Researcher: The target is RGS-2, a regulator of G-protein signaling from Caenorhabditis elegans. Where does the 68-residue minibinder sit on it?

Target: MRLLTCDCTFMGQKHSGSVSVEKKNQENDGPPTYEIVFGWSQSFENLMKHRAGQKYFAEFLKGEYSDENILFWQACEELKREKNAEKIEEKARIIYEDFISILSPKEVSLDSRVREIVNTNMGRPSASTFDEAQNQIYTLMQRDSYPRFLASNIYKTVMGTFGIKEEAV

Starting binder: PSEEERENAELEAIMRRLVRILKELAERSDDKEKMEYIFEVLIRVIRKSQFWDLYYELKRFYREYKAR

Predicted starting complex, target first:
């Protein structure tokens, strides 16, 4: 897997281009606080926008043998930040081989309509080549994996470290 | 049962036979890293096929196998 070294890679905030250099202290890049960790239970968006949130969620997905979903999502975020046309085509080809090809052990599950859209887009790859597939996988993780993550020992341990422990059942 | 239900039952039965074969191979194989790769691929395929009983059975076996 060409992306194996990118497990839990932070994808960054997309709107930080011309903003103050103080953005390196963004709450999304620092150690998680109680409020941040509690916020992960409030929405999937909160979990996925934080570097530590993606890291713990990826750990959970790895234990379920479904971490291809977050790895694919992260690779697509990285592609969106690429501006060089030759590198866009190269990264798109790698993403396709690693996550879209039916021969890949890390293939993500896509509806046939979405797979057809990706295949058509590969004729002229762009930063948005995988947007439909990425959204489908994001929604799948949100609907399926995220509730189980919140009930997992991983999340409960993190909450116990940074937040108020649940005592009642 | 519907045609789809019959086809899924047949596919699950095939997957279960494959799991049984791989468990037996794992008991005789000296190449633990190759067996780990094969099990991890199979677990993902079974999960994508939504054969949940088989998925949890294979995960449990694999956890014990890795601990050997």
């Amino acid at each position: 897997m060409r992306l194996l070294t990118c497990d839990c890679t932070f994808m960054g905030q997309k709107h930080s281009g011309s903003v103050s250099v103080e953005k390196k202290n963004q709450e999304n890049d620092g150690p998680p606080t109680y409020e941040i960790v509690f916020g992960w239970s409030q929405s999937f968006e909160n979990l996925m926008k934080h570097r530590a949130g993606q890291k713990y969620f990826a750990e959970f997905l790895k234990g379920e043998y479904s971490d291809e979903n977050i790895l694919f999502w992260q690779a697509c975020e990285e592609l969106k930040r690429e501006k060089n046309a030759e590198k866009i085509e190269e990264k798109a080809r790698i993403i396709y081989e690693d996550f879209i090809s039916i021969l890949s052990p890390k293939e993500v599950s896509l509806d046939s309509r979405v797979r057809e859209i990706v295949n058509t887009n590969m004729g002229r790859p762009s930063a948005s080549t995988f947007d439909e597939a990425q959204n489908q996988i994001y929604t799948l993780m949100q609907r399926d994996s995220y509730p189980r993550f919140l009930a997992s020992n991983i999340y409960k341990t993190v909450m116990g470290t940074f937040g108020i422990k649940e005592e009642a059942v | 049962p519907s045609e789809e239900e019959r086809e899924n039952a047949e596919l699950e039965a095939i997957m279960r036979r494959l799991v049984r074969i791989l468990k037996e191979l794992a008991e005789r194989s000296d190449d633990k890293e190759k067996m780990e790769y094969i099990f991890e691929v199979l677990i993902r395929v079974i999960r994508k096929s939504q054969f949940w009983d088989l998925y949890y059975e294979l995960k449990r076996f694999y956890r014990e196998y890795k601990a050997r």

Modeller: The binder's second and third helices face a patch formed by target residues G63 to E68 and the loop from I102 to S109, with D144, S145 and R148 alongside. All structures here are predicted, and every effect on binding is a computed judgment of the interface rather than a measurement.

Researcher: What does V45->K do? The binder's V45, on helix 2, has no consistent contact with the target.

Modeller: It gives a slight predicted gain, and this becomes the working design. The lysine hydrogen-bonds to the backbone of target S104, probably because its long, polar side chain spans a gap that valine cannot.

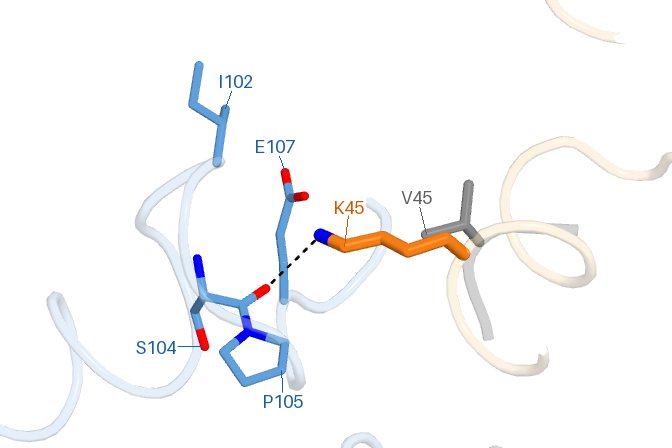
V45->K beside target S104, P105 and E107, with the old side chain gray, the new one orange and target residues blue. In every panel, a dashed line is a polar contact in that particular model; the text counts only contacts that most of the models share.

Researcher: What about E40->Y + V41->L + R47->W, all on helix 2? E40 rests against target Y65 and V41 against P105. R47 touches Y65 and S66, hydrogen-bonds to the Y65 backbone and forms a salt bridge with E68.

Modeller: The predicted loss is large, so the working design stands. The binder can no longer be placed reliably. Losing the arginine's charge may contribute, but the three mutations cannot be separated.

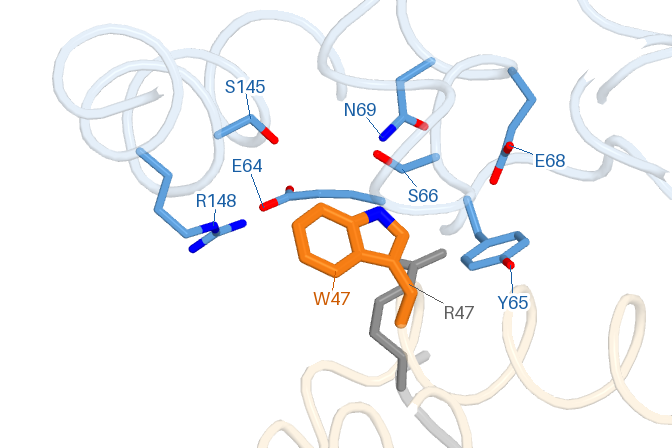
R47->W with target Y65, S66, E68 and their neighbours.

Researcher: And R47->Y + K48->H? R47 has those same partners, while its neighbour K48 pairs with target E68 and lies against E107, bonding to its backbone.

Modeller: The modelled interface deteriorates, and neither mutation is kept. Y47 touches target E64 and S66 and hydrogen-bonds to D144, S145 and R148; H48 bonds to E68 and touches S109. However, both salt bridges disappear, as does binder K45's bond to S104. The new contacts apparently cannot replace positive charge beside this acidic patch.

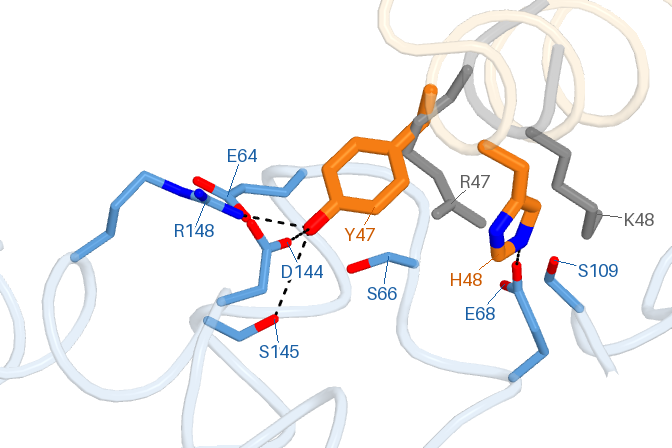
R47->Y + K48->H among target E64, S66, E68, S109, D144, S145 and R148.

Researcher: How does E40->Y fare alone, replacing the glutamate that lies against target Y65?

Modeller: It brings a predicted loss, so E40 stays. The tyrosine only grazes target P105 and K106, while binder V41 loses its contact with P105 and K45 its bond to S104. The bulky ring may disturb how helix 2 meets that loop.

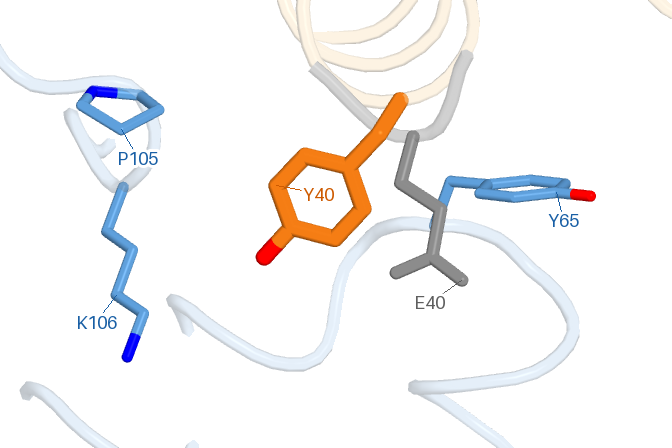
E40->Y near target Y65, P105 and K106.

Researcher: R16->A + F39->L + Y62->L changes helices 1, 2 and 3, respectively. Only Y62 has a steady target partner, Y65. What happens?

Modeller: The modelled interface improves, and all three enter the working design. L62 still touches Y65, while A16 and L39 make no lasting target contact. Leucine may fit the target's ring better, but no single mutation can take the credit.

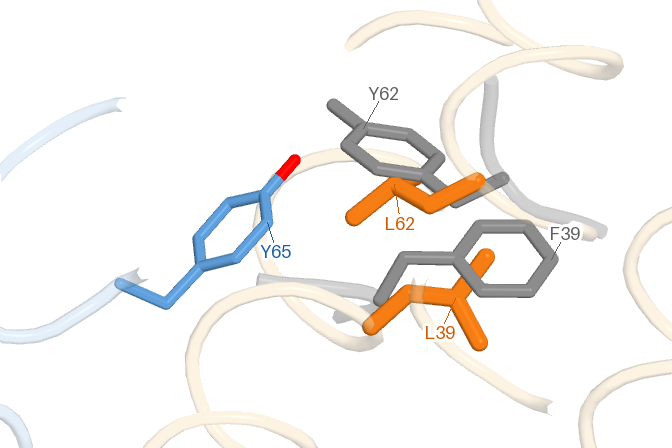
Y62->L + F39->L shown with target Y65.

Researcher: What of R44->K + R47->K + L62->T? R44, on helix 2, touches target Y65 and bridges to D67 and E68, close to the positive K106. R47 now pairs with E64 and D144, bonds to the E64 backbone and touches S66, near R148. L62 lies against Y65.

Modeller: That design shows a large predicted loss and is set aside. No dependable binding position emerges. Lysine keeps the charge, so arginine's reach and flat, multiply bonding tip may matter, although the smaller, polar threonine could also be responsible.

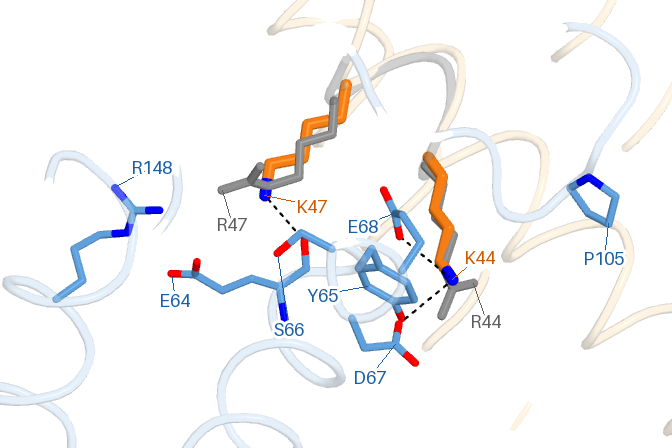
R44->K + R47->K facing target E64 to E68, P105 and R148.

Researcher: The binder's I43, on helix 2, also sits against target Y65. What does I43->Y do?

Modeller: The modelled interface deteriorates sharply, so isoleucine remains. With the binder's placement uncertain, there are no new contacts to trust. Plausibly, the space beside Y65 cannot accommodate an aromatic ring at this position.

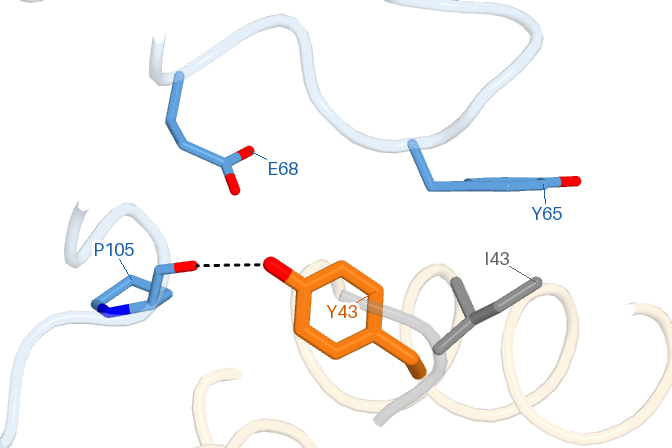
I43->Y with target Y65, E68 and P105.

Researcher: And R47->T alone, replacing the arginine that links target E64 and D144?

Modeller: A large predicted loss follows, and R47 is retained. Threonine just brushes D144, and the binder shifts: its Y37 replaces V41 against target P105, and K45 moves its backbone bond from target S104 to E107. This suggests that the long, charged arginine helps hold helix 2 in register.

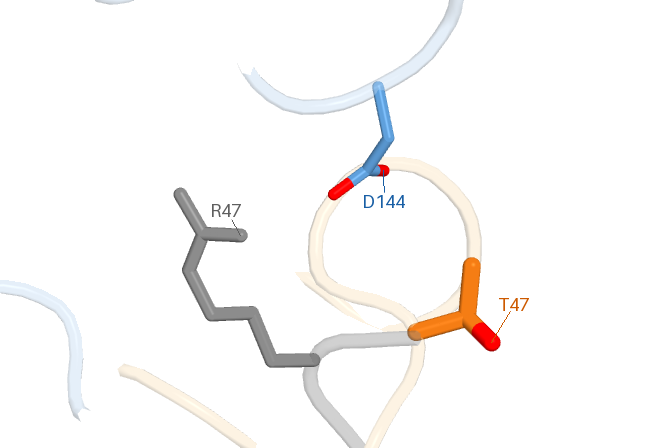
R47->T near target D144, with the earlier binder superimposed on the new pose.

Researcher: What about L39->M + L62->Y? The binder's L39 has no regular target partner, and L62 touches target Y65.

Modeller: The modelled interface deteriorates greatly, leaving the working design unchanged. M39 has no steady contact either, Y62 still touches Y65, and binder K48 adds a contact with target V108. These contacts do not explain the result. It fits a preference for leucine at 62, but methionine's share is unknown.

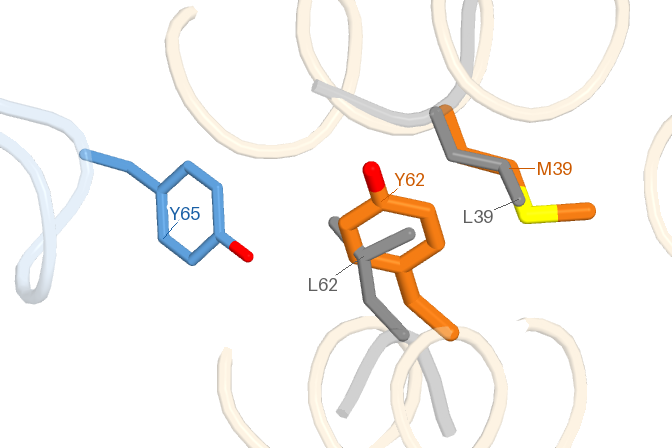
L39->M + L62->Y shown with target Y65.

Researcher: What happens with R44->V + R47->H? R44 pairs with target D67 and E68, and R47 with E64 and D144.

Modeller: There is a large predicted loss, so both arginines stay. The binder has no well-defined position on the target. Short, nonpolar valine and mostly neutral histidine probably cannot stand in for those salt bridges.

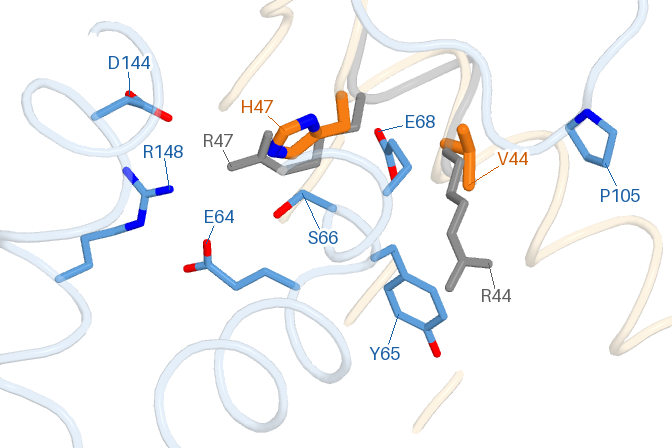
R44->V + R47->H with target E64, Y65, E68, D144 and their neighbours.

Researcher: How does I43->V + K45->Y compare? I43 meets target Y65, while K45 bonds to the S104 backbone and now also forms a salt bridge with E107.

Modeller: It is a predicted loss, and both mutations are dropped. V43 still reaches Y65, but Y45 finds no stable partner, and binder R47 loses its bonds to E64. New contacts from binder W52 and Y55 to target M11 and F10 appear not to make up for the lost polar links, though the smaller valine may cost something too.

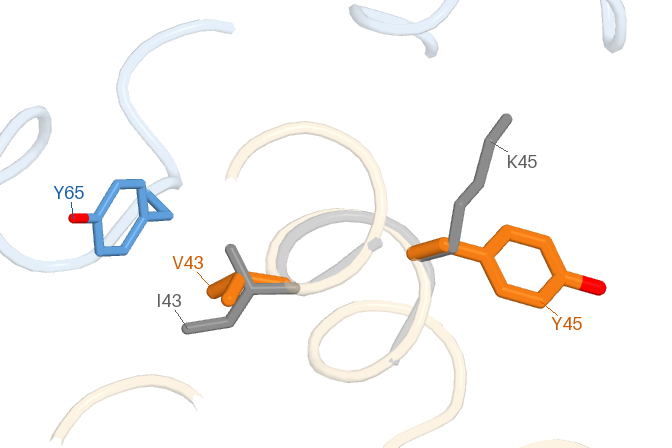
I43->V + K45->Y with target Y65, the earlier binder overlaid on the new pose.

Researcher: And I43->F, at that same contact with target Y65?

Modeller: The modelled interface deteriorates severely, and I43 is kept. The binder's placement is again unreliable. Phenylalanine lacks tyrosine's hydroxyl yet fares similarly, which points to the ring's bulk as the likely problem.

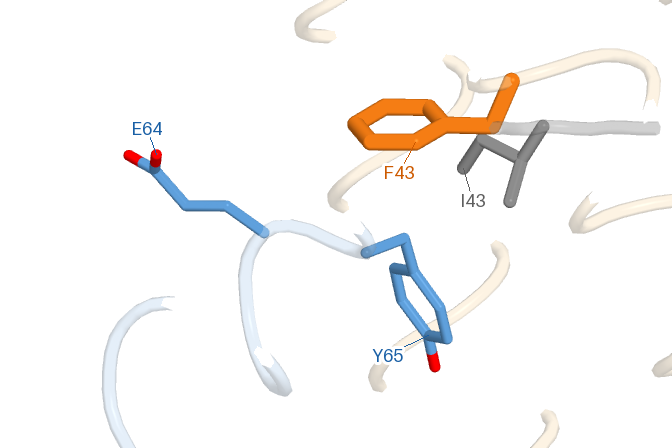
I43->F beside target E64 and Y65.

Researcher: What does L39->F + R63->D do? Neither L39 nor R63, on helix 3, consistently touches the target.

Modeller: It gives a predicted gain, and both join the working design. D63 hydrogen-bonds to target Y65, while F39, the starting residue restored, still has no steady target partner. The new bond is a plausible cause, though phenylalanine could also help through the binder's own packing.

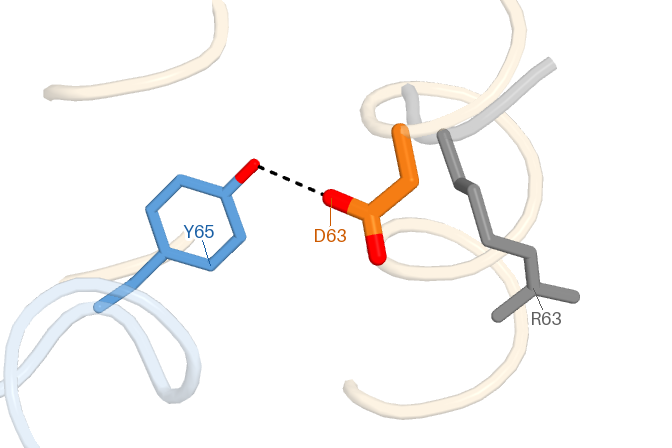
R63->D beside target Y65.

Researcher: How about I43->E + K48->Y? I43 lies against target Y65. K48 pairs with E68, bonds to the E107 backbone and touches E107 and S109.

Modeller: The predicted loss is large, and neither is carried forward. No trustworthy pose remains. Adding a negative charge and removing a positive one probably suits this acidic surface poorly, but their effects cannot be separated.

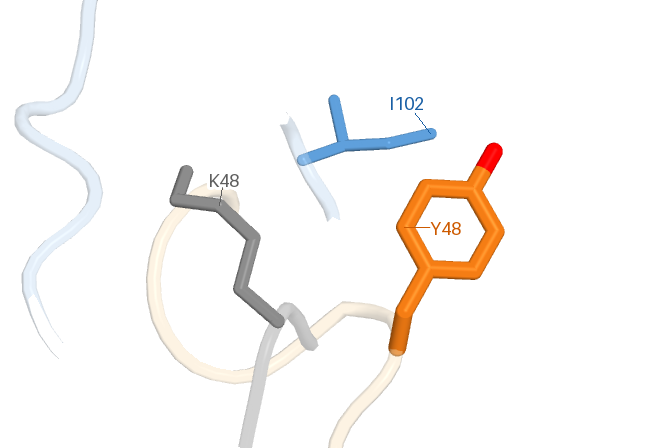
K48->Y near target I102, with the earlier binder superimposed on the new pose.

Researcher: Which design is best overall?

Modeller: The one carrying R16->A + V45->K + Y62->L + R63->D. It shows a large predicted gain over the start, with a confidently modelled interface.

Final binder: PSEEERENAELEAIMARLVRILKELAERSDDKEKMEYIFEVLIRKIRKSQFWDLYYELKRFLDEYKAR

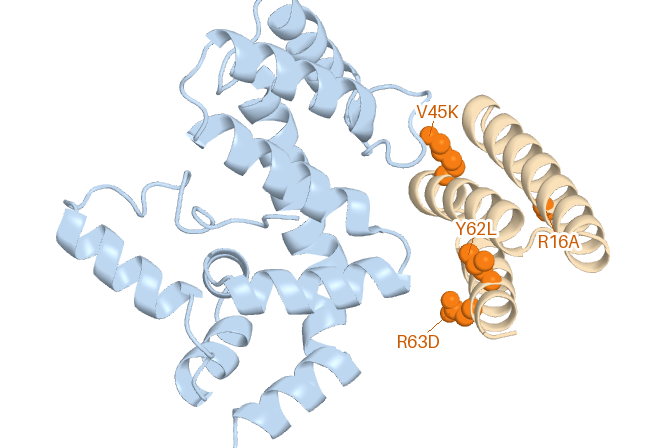
The final complex, with the target pale blue, the binder pale orange and the side chains that differ from the start as orange spheres.

Researcher: So what does this target want from a binder?

Modeller: The predictions favor a positive face on helix 2: R44 toward target D67 and E68, R47 toward E64 and D144, K45 toward S104 and E107, and K48 toward E68 and E107. They also favor surrounding target Y65 with aliphatic I43 and L62, alongside E40, K59 and a hydrogen-bonding D63, while V41 rests on target P105. Support for R44, K48, L62 and D63 comes only from combined mutations. They disfavor aromatic rings at 40 or 43, and designs that shorten or neutralize the basic side chains facing the acidic patch.